Designing an antibody Fv against septation protein SpoVG

The target is septation protein SpoVG from an unclassified Candidatus Omnitrophota bacterium.

Target sequence: MLNFTVKRLYRFDGEGSLKAIADVAIGEEFLVKGFRVVEGKKGIFVSGPQQAGNDGKWYPTAYPLNDEIKKELEKVVMEAFGNGE

Starting Fv, with VH and VL each numbered sequentially: VH: QVQLVQSGGEVKKPGASVKVSCKASGYDDDYYAISWVRQAPGQGLEWMGWIRNGDEGAKYAQKVQGRVSMTIDTHTSTANMELRSLRSDDTAVYYCAKYSEITDETGNTISKFVWGQGTTVTVSS VL: DVVMTQSPLSLPVTLGQPASISCRSSQSLLSNDGVHYLSWFQQRPGQSPRRLIYKVSNRDSGVPDRFSGSGSGTDFTLKISRVEAEDVGVYYCMQNLDFPWTFGGGTKVEIK

Predicted starting complex, target first:
């Protein structure tokens, strides 16, 4: 199982769907920046980092390849978001 | 350590535009928001809007919606606010403020709210 | 818009005595995350504002512990346990829960 650690979490106060951005270390050896904590219609979820293309559209740059890793990543990021003390 | 340095004061006529710049120094955050707040002479603080580096772009207060544009240039660490179609009641000191709140891996949270020195904009006929 | 009402508007205080400033919001400032989004700012004469307190009761870095915040729902208080000469200025509460962010009208603290 891949190990995920949130190294920094940038919080945004107030109204808006984007609640936080998290930088996540994989296996304590590789850092992926820009995971997003987003409030959607069905609750808060984690979205992967994105980069703007030359056409003005946003493209994902890193994402989990299976549901088990996706749920583990989301759990780790959501725990860091909830433990902001 | 982080300082926000704003452009100099300006005198404008009604109907003109003004652009106020806000440059960060000592800056090391990847994600943050810049708010613009103004203060008319002898009056309180009025939030005008904010812009986020990283997502969602800018949001503007209804009172200035349609007349204001806010941008961030990350290469120069400079935020800009442009207010168009100026009126005499736009006379105020305009502040930029940088907001960030960062939680580290041990769960410690540091919140920062830093203000620029203010830019006086005078709109007179 | 969320209306923020401060009282008193003017607060003359004797040096070394406590001061208390009230802020009331037109709606609850409690977010779904269980946090109230209420901040206090100080503006000394001729200076830019400076944040003192965020999320009701958290002191900003470098803010003396004589400043404390409390409250919940719609009612919030900033207290200065012993007023010093450097505390002269205007104090503003602000909500940052709902767009647009709004400030209270300010409370001017003066030394008698």
């Amino acid at each position: 199982m891949l190990n995920f650690t949130v190294k920094r979490l940038y919080r945004f106060d107030g109204e808006g769907s984007l609640k936080a951005i998290a930088d996540v270390a994989i296996g304590e050896e590789f850092l992926v920046k820009g995971f997003r904590v987003v409030e959607g219609k069905k609750g808060i979820f984690v979205s992967g980092p994105q980069q703007a293309g030359n056409d003005g559209k946003w493209y994902p740059t890193a994402y989990p390849l299976n549901d088990e890793i996706k749920k583990e990543l989301e759990k780790v990021v959501m725990e860091a978001f909830g433990n902001g003390e | 350590q982080v300082q926000l340095v704003q452009s100099g004061g300006e005198v404008k006529k009604p109907g003109a535009s003004v652009k106020v710049s806000c440059k960060a120094s000592g800056y090391d955050d990847d994600y943050y928001a810049i708010s613009w707040v103004r203060q008319a002479p002898g009056q309180g603080l009025e939030w005008m809007g904010w812009i986020r580096n990283g997502d969602e772009g800018a949001k503007y207060a209804q009172k200035v919606q349609g007349r204001v544009s806010m941008t961030i240039d990350t290469h120069t660490s400079t935020a800009n606010m442009e207010l168009r179609s100026l009126r005499s009641d736009d006379t105020a000191v305009y502040y930029c403020a940088k907001y960030s709140e960062i939680t580290d891996e041990t769960g410690n949270t540091i919140s920062k709210f830093v203000w620029g020195q203010g830019t006086t904009v005078t709109v007179s006929s | 818009d969320v209306v923020m009402t401060q009282s008193p508007l003017s607060l003359p205080v004797t040096l070394g005595q406590p001061a208390s400033i009230s802020c009331r919001s037109s709606q609850s400032l409690l977010s779904n995350d269980g946090v109230h989004y209420l901040s206090w700012f100080q503006q000394r004469p001729g200076q830019s504002p400076r944040r003192l307190i965020y999320k009701v009761s958290n002191r900003d870095s470098g803010v003396p512990d004589r400043f404390s915040g409390s409250g919940s729902g719609t009612d919030f208080t900033l207290k200065i346990s012993r007023v010093e000469a450097e505390d002269v200025g205007v104090y503003y509460c602000m909500q940052n829960l709902d767009f647009p962010w709004t400030f209270g009208g300010g409370t001017k603290v003066e030394i008698k």

All structures and outcomes here are computed predictions that have not been tested experimentally.

1. The starting design is the first template. Mutating VL N to S at position 96 and L to V at position 97 leaves predicted binding about the same. The original residues hydrogen-bond to the target's D13–E15 loop, whereas their replacements only graze it. New contacts, VH D30 with target Y10 and VL W101 with target D13, may compensate. The template is retained.

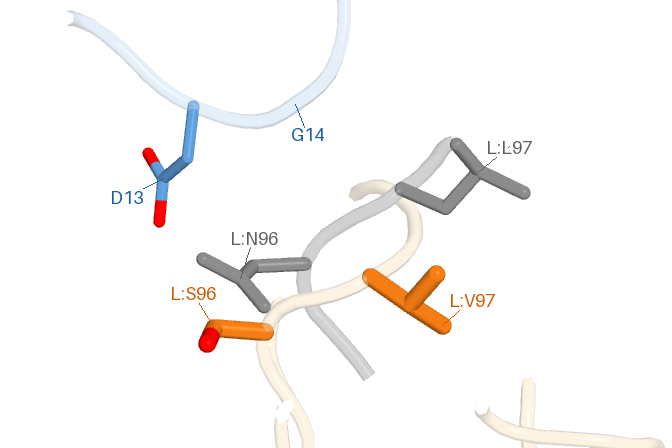
VL N to S at 96 and L to V at 97 beside target D13 and G14, with old side chains gray, new ones orange and target residues blue. Dashes in these pictures mark polar contacts in a single prediction; the discussion ignores those that don't recur across predictions.

2. Four VH mutations come together: E to Q at position 101, I to L at 102, T to P at 103 and N to H at 108. The candidate is predicted to bind far worse, and cannot be placed reliably on the target. In the template, VH E101 and T103 pair through their backbones with target strand residues R11 and L9. Proline lacks an amide hydrogen and may break this pairing, though its effect is not isolated.

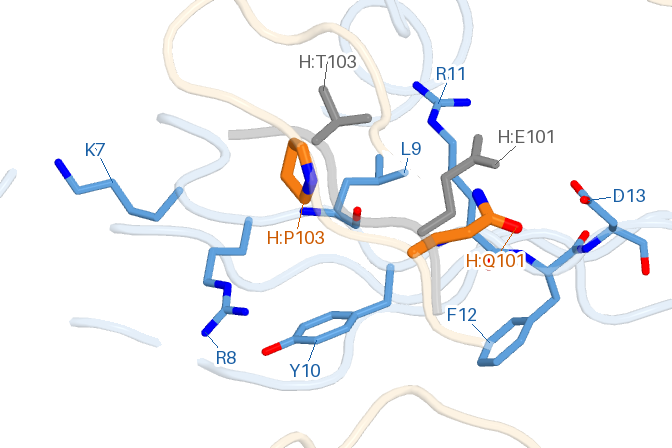
VH E to Q at 101 and T to P at 103, overlaid on the template's pose beside target K7 to D13.

3. With VH E to I at position 101 and VL D to E at position 98, the modelled interface improves. VH I101 keeps the backbone bond to target R11 and lies against both R11 and D13, without placing a negative charge next to D13. That relief plausibly outweighs VL E98 approaching the similarly charged target E15, and VH E56 losing hydrogen bonds to target S17 and L18. This candidate becomes the template.

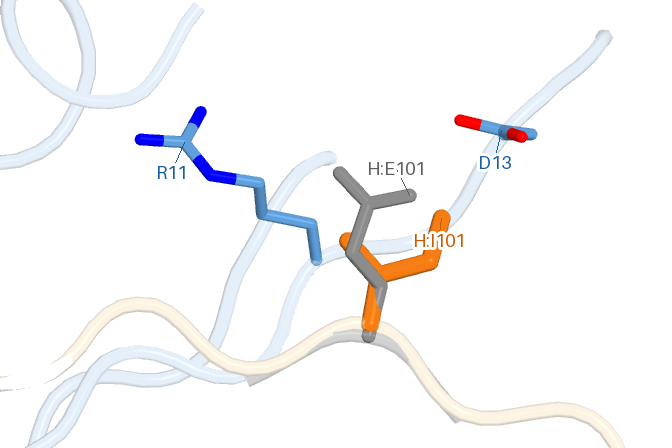
VH E to I at 101, with target R11 and D13.

4. This candidate carries VH D to F at position 104 and G to R at 107, plus VL N to W at 96 and F to L at 99. The predicted effect is negative. Each new residue makes contact, with target R8, E85, D13 and E15 respectively. However, VH Y99 no longer rests against target D13, and VH T109 loses its bond to target G84. Added contacts need not make a better design, and the template stays.

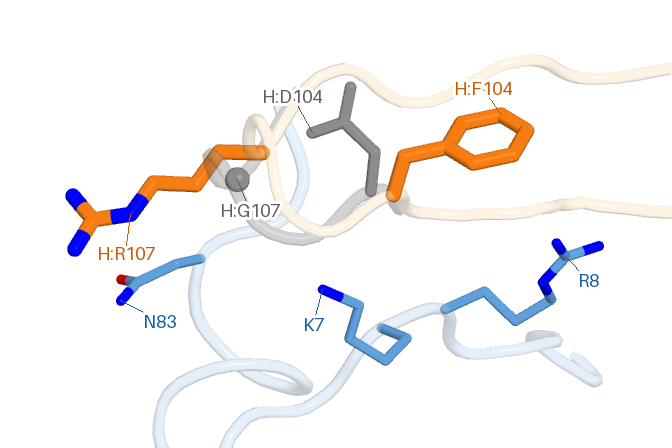
VH G to R at 107 and D to F at 104, with target K7, R8 and N83.

5. Changing VH G to I at position 57 and S to Y at position 100 is predicted to impair binding severely. No dependable complex emerges. Neither original residue holds a lasting contact with the target, so lost contacts offer no explanation. The added bulk may disturb the binder's own loops.

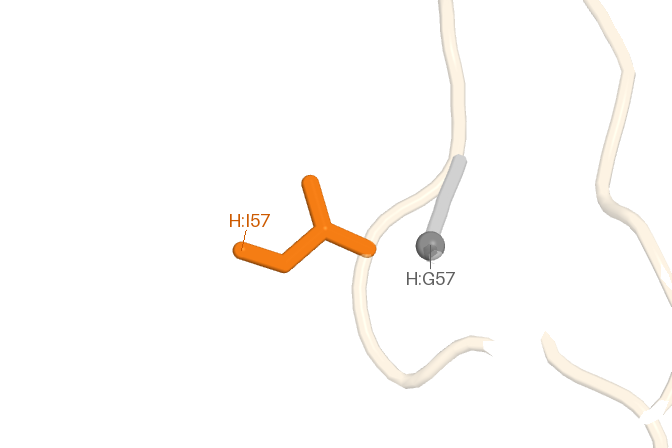
VH G to I at 57, overlaid on the template's pose, with no target residue close enough to draw.

6. VH D to L at position 29, paired with VH G to I at position 57, is predicted to bind worse. VH D29 brushes target Y10, while neither new isoleucine nor leucine engages the target. So small a change in contacts hardly explains the result. The template stands.

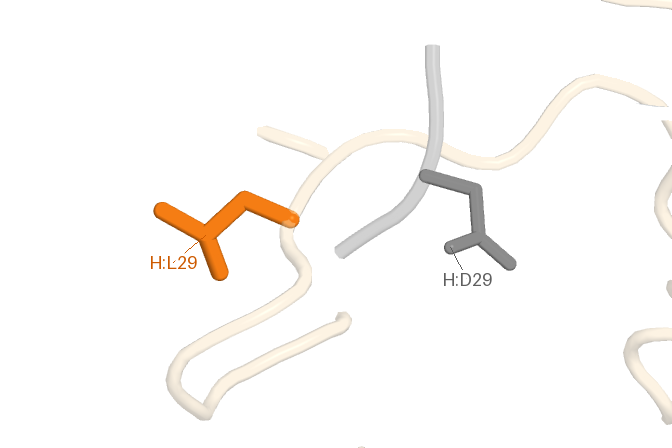
VH D to L at 29, with the old binder overlaid on the new pose and no target residue within drawing range.

7. For VH I to T at position 101 and VL E to Q at position 98, the predicted effect is neutral. VH T101 preserves the backbone bond and packing with target R11 but loses touch with D13. VL Q98 meets target E15 without charge repulsion. The changes may offset each other, or VH 101 may simply accept either uncharged residue. Neither is kept.

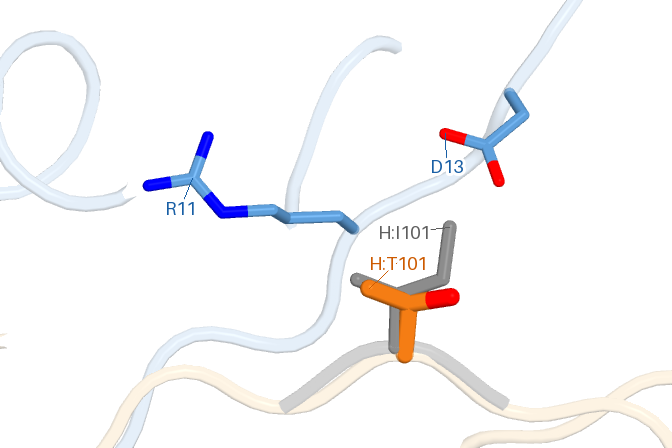
VH I to T at 101, with target R11 and D13.

8. With VH D to L at position 30 and VL N to W at position 96, the modelled interface deteriorates sharply. VH D30 hydrogen-bonds to target Y10 and forms a salt bridge with K33, despite the nearby acidic D23. Leucine can do neither, and the binder repositions. VL W96 again meets target D13 while VH Y99 loses packing there, so both mutations may contribute.

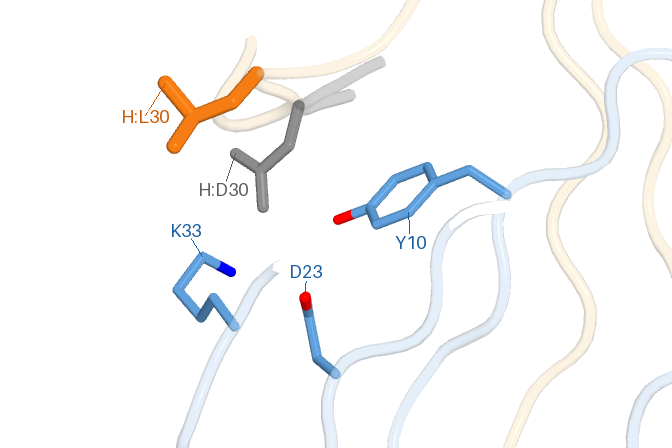
VH D to L at 30, with target Y10, D23 and K33.

9. The candidate with VH R to G at position 52 and D to E at position 104 is predicted to bind much worse. VH E104 gains a salt bridge with target R8, but glycine leaves no side chain where VH R52 lay against target F12. Losing that cover over an aromatic ring is the likelier cause.

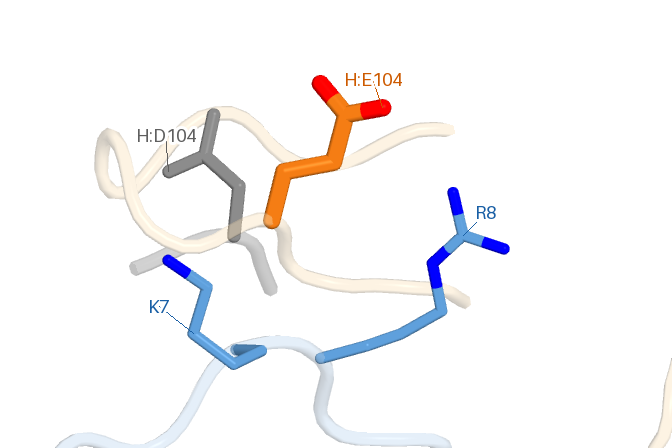
VH D to E at 104, with target K7 and R8.

10. Combining VH G to I at position 57 with VH N to R at position 108 is predicted to improve binding. VH I57 only skims target E15 and G16, and VH R108 has no persistent contact. Elsewhere, VH Y31 gains packing with target F12, and VH D30 and R52 gain hydrogen bonds to target Y10 and D13, although VH Y99 and VL Y37 lose packing with D13. Since VH I57 also appears in candidates 5 and 6, its value seems to depend on context. This is the new template.

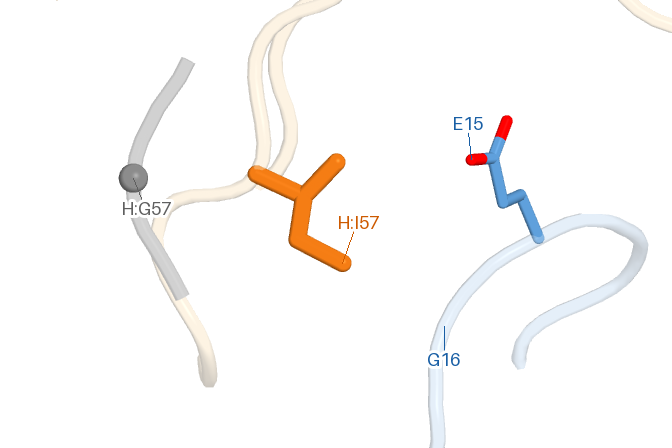
VH G to I at 57, with target E15 and G16.

11. VH R to L at position 52 and D to N at position 104 have a strongly negative predicted effect. Leucine still reaches target F12 but cannot reproduce arginine's hydrogen bonds to the backbone of D13 and E15. The binder settles differently, losing contacts with target Y10, L18 and R36 while gaining some with D13. VH 104 remains marginal, suggesting that position 52 needs more than a hydrophobic surface.

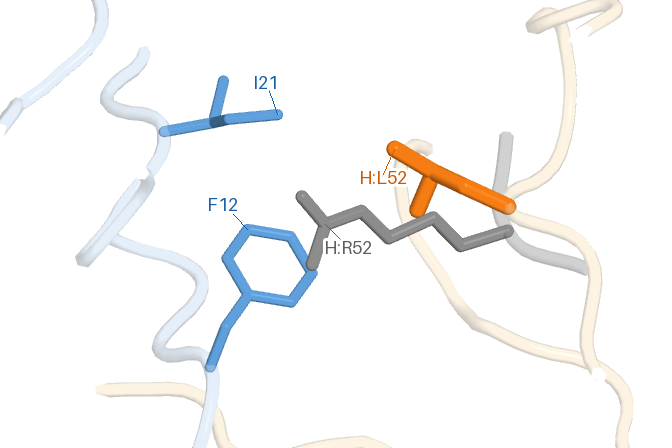
VH R to L at 52, with the old binder overlaid on the new pose beside target F12 and I21.

12. The mutations are VH N to T at position 53, A to I at 58 and S to N at 111, plus VL H to T at 36. The candidate is predicted to bind better. Only VH 53 touches the target, lightly at F12 both before and after. VL Y37 regains target D13, while VH G54 loses its bond to target R36 and VH K59 its packing with E15. These contacts do not explain the gain, which may come from loop shape. All four mutations enter the template.

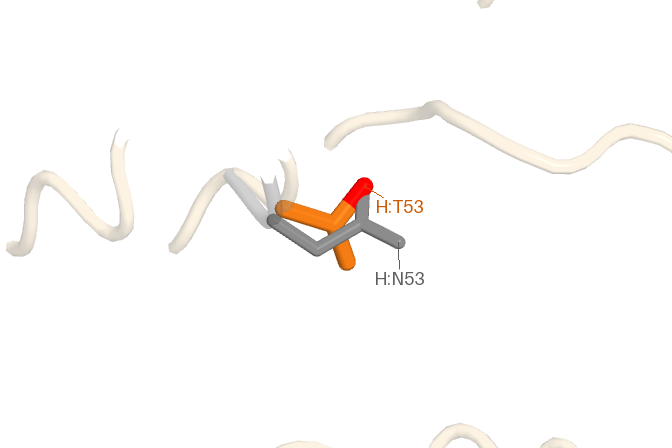
VH N to T at 53, with no target residue near enough to show.

13. Mutating VH D to Y at position 29, Y to L at 31, R to L at 52 and T to I at 53 is predicted to impair binding greatly. VH Y31 spans target Y10, F12 and I21, a hydrophobic patch that its replacement fails to engage. The hydrogen bonds of VH R52 also disappear, the binder moves, and VH T103 loses its bond to target R11. Several losses probably add up.

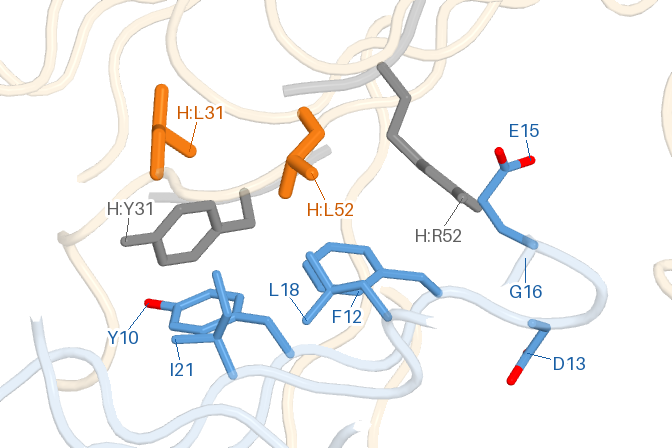
VH R to L at 52 and Y to L at 31, with target residues including Y10, F12, D13 and I21.

14. Next come VH D to S at position 28, D to N at 29 and Y to R at 99, with VL K to L at 55. Predicted binding is far worse, and the binder's placement becomes uncertain. In the template, VH D29 lies against target Y10 and VH Y99 hydrogen-bonds to D13. Arginine might seem suited to that aspartate, but it would also sit near target R11. No single cause can be separated.

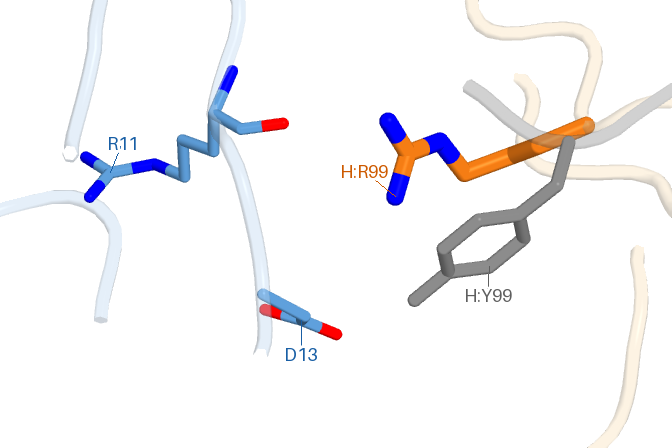
VH Y to R at 99, overlaid on the template's pose beside target R11 and D13.

15. VL N to S at position 32 and W to Y at position 101 make little predicted difference. Neither position engages the target consistently, before or after, which fits their tolerance of conservative changes. The template is unchanged.

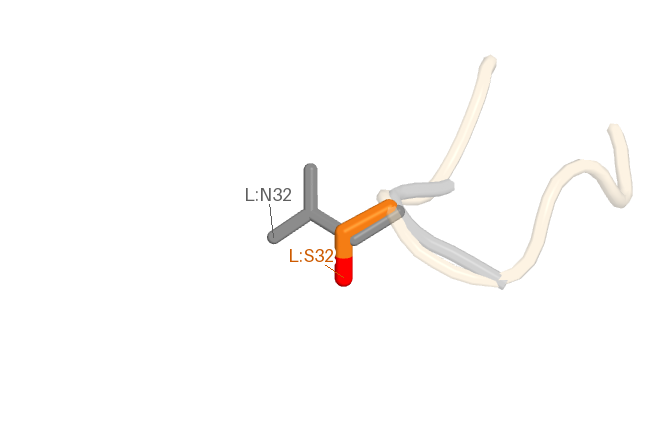
VL N to S at 32, with no target residue in range.

16. With VH T to S at position 106 and VL W to Y at position 101, the modelled interface holds level. Both sites remain without lasting contacts, and added packing between VH E105 and target T5 brings no evident benefit. The template is kept.

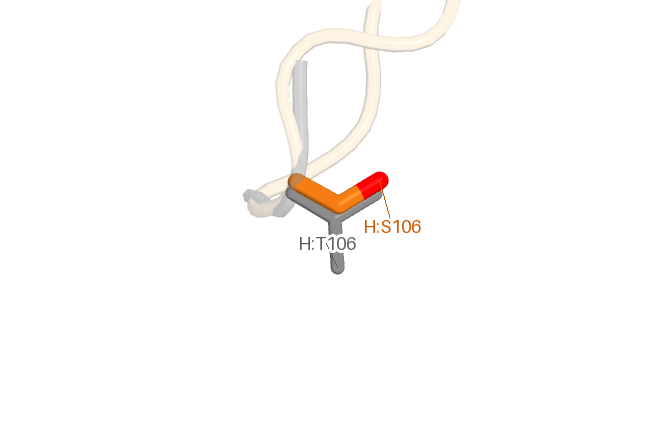
VH T to S at 106, with no target residue close enough to draw.

17. VH D to E at position 29 and T to S at position 106 are predicted to leave binding essentially unchanged. The longer acid makes lighter contact with target Y10, and VH 106 still has no stable partner. Close packing at VH 29 therefore seems dispensable. The template remains.

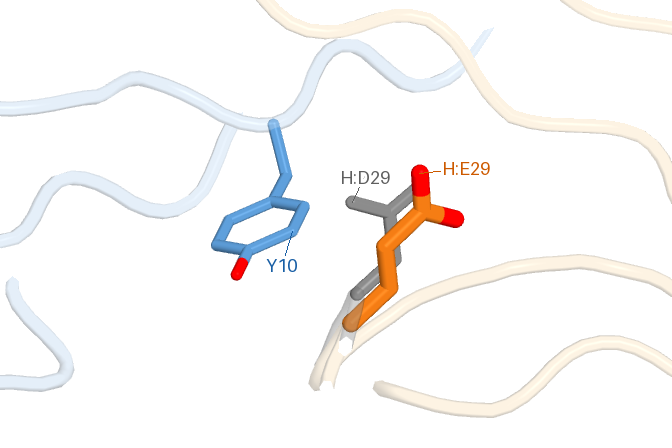
VH D to E at 29, with target Y10.

The best design is candidate 12, which also carries the mutations of candidates 3 and 10. It has a confidently modelled interface and is predicted to bind far better than the start.

Final sequence: VH: QVQLVQSGGEVKKPGASVKVSCKASGYDDDYYAISWVRQAPGQGLEWMGWIRTGDEIIKYAQKVQGRVSMTIDTHTSTANMELRSLRSDDTAVYYCAKYSIITDETGRTINKFVWGQGTTVTVSS VL: DVVMTQSPLSLPVTLGQPASISCRSSQSLLSNDGVTYLSWFQQRPGQSPRRLIYKVSNRDSGVPDRFSGSGSGTDFTLKISRVEAEDVGVYYCMQNLEFPWTFGGGTKVEIK

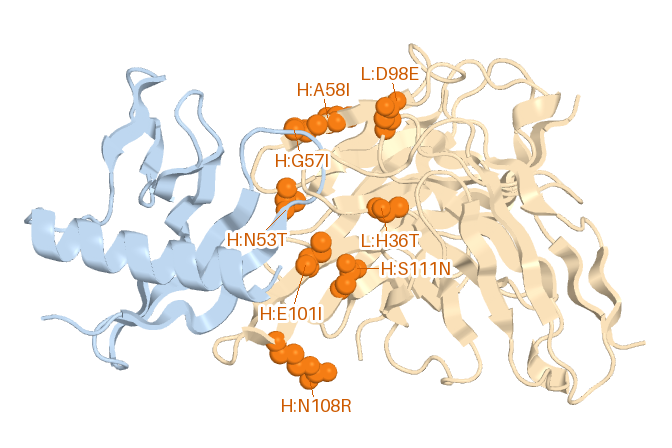
The final complex, with the target pale blue, the binder pale orange and side chains that differ from the start as orange spheres.

The predictions favor a binder that pairs its backbone with the target's strand: VH I101 with R11, T103 with L9 and E105 with K7. An uncharged side chain suits VH 101 beside target D13, while VH T103 offers a hydroxyl to R11 and VH E105 an acid to K7.

On the target's Y10, F12 and I21 patch, they favor an aromatic at VH 31, supported by hydrophobic VH I102 against Y10. An acid at VH 30 complements target K33. Arginine at VH 52 both covers target F12 and hydrogen-bonds to the adjacent loop's backbone. Around that loop, VH Y99 and VL Y37 meet target D13, while VH K59 and VL F99 meet E15.

The predictions argue against replacing VH R52, swapping VH D30 or Y31 for leucine, putting proline in the paired strand, or placing tryptophan at VL 96. Each was tested only alongside other mutations, so these cautions are inferences. New contacts appear to be worth little if they come at the cost of the central ones.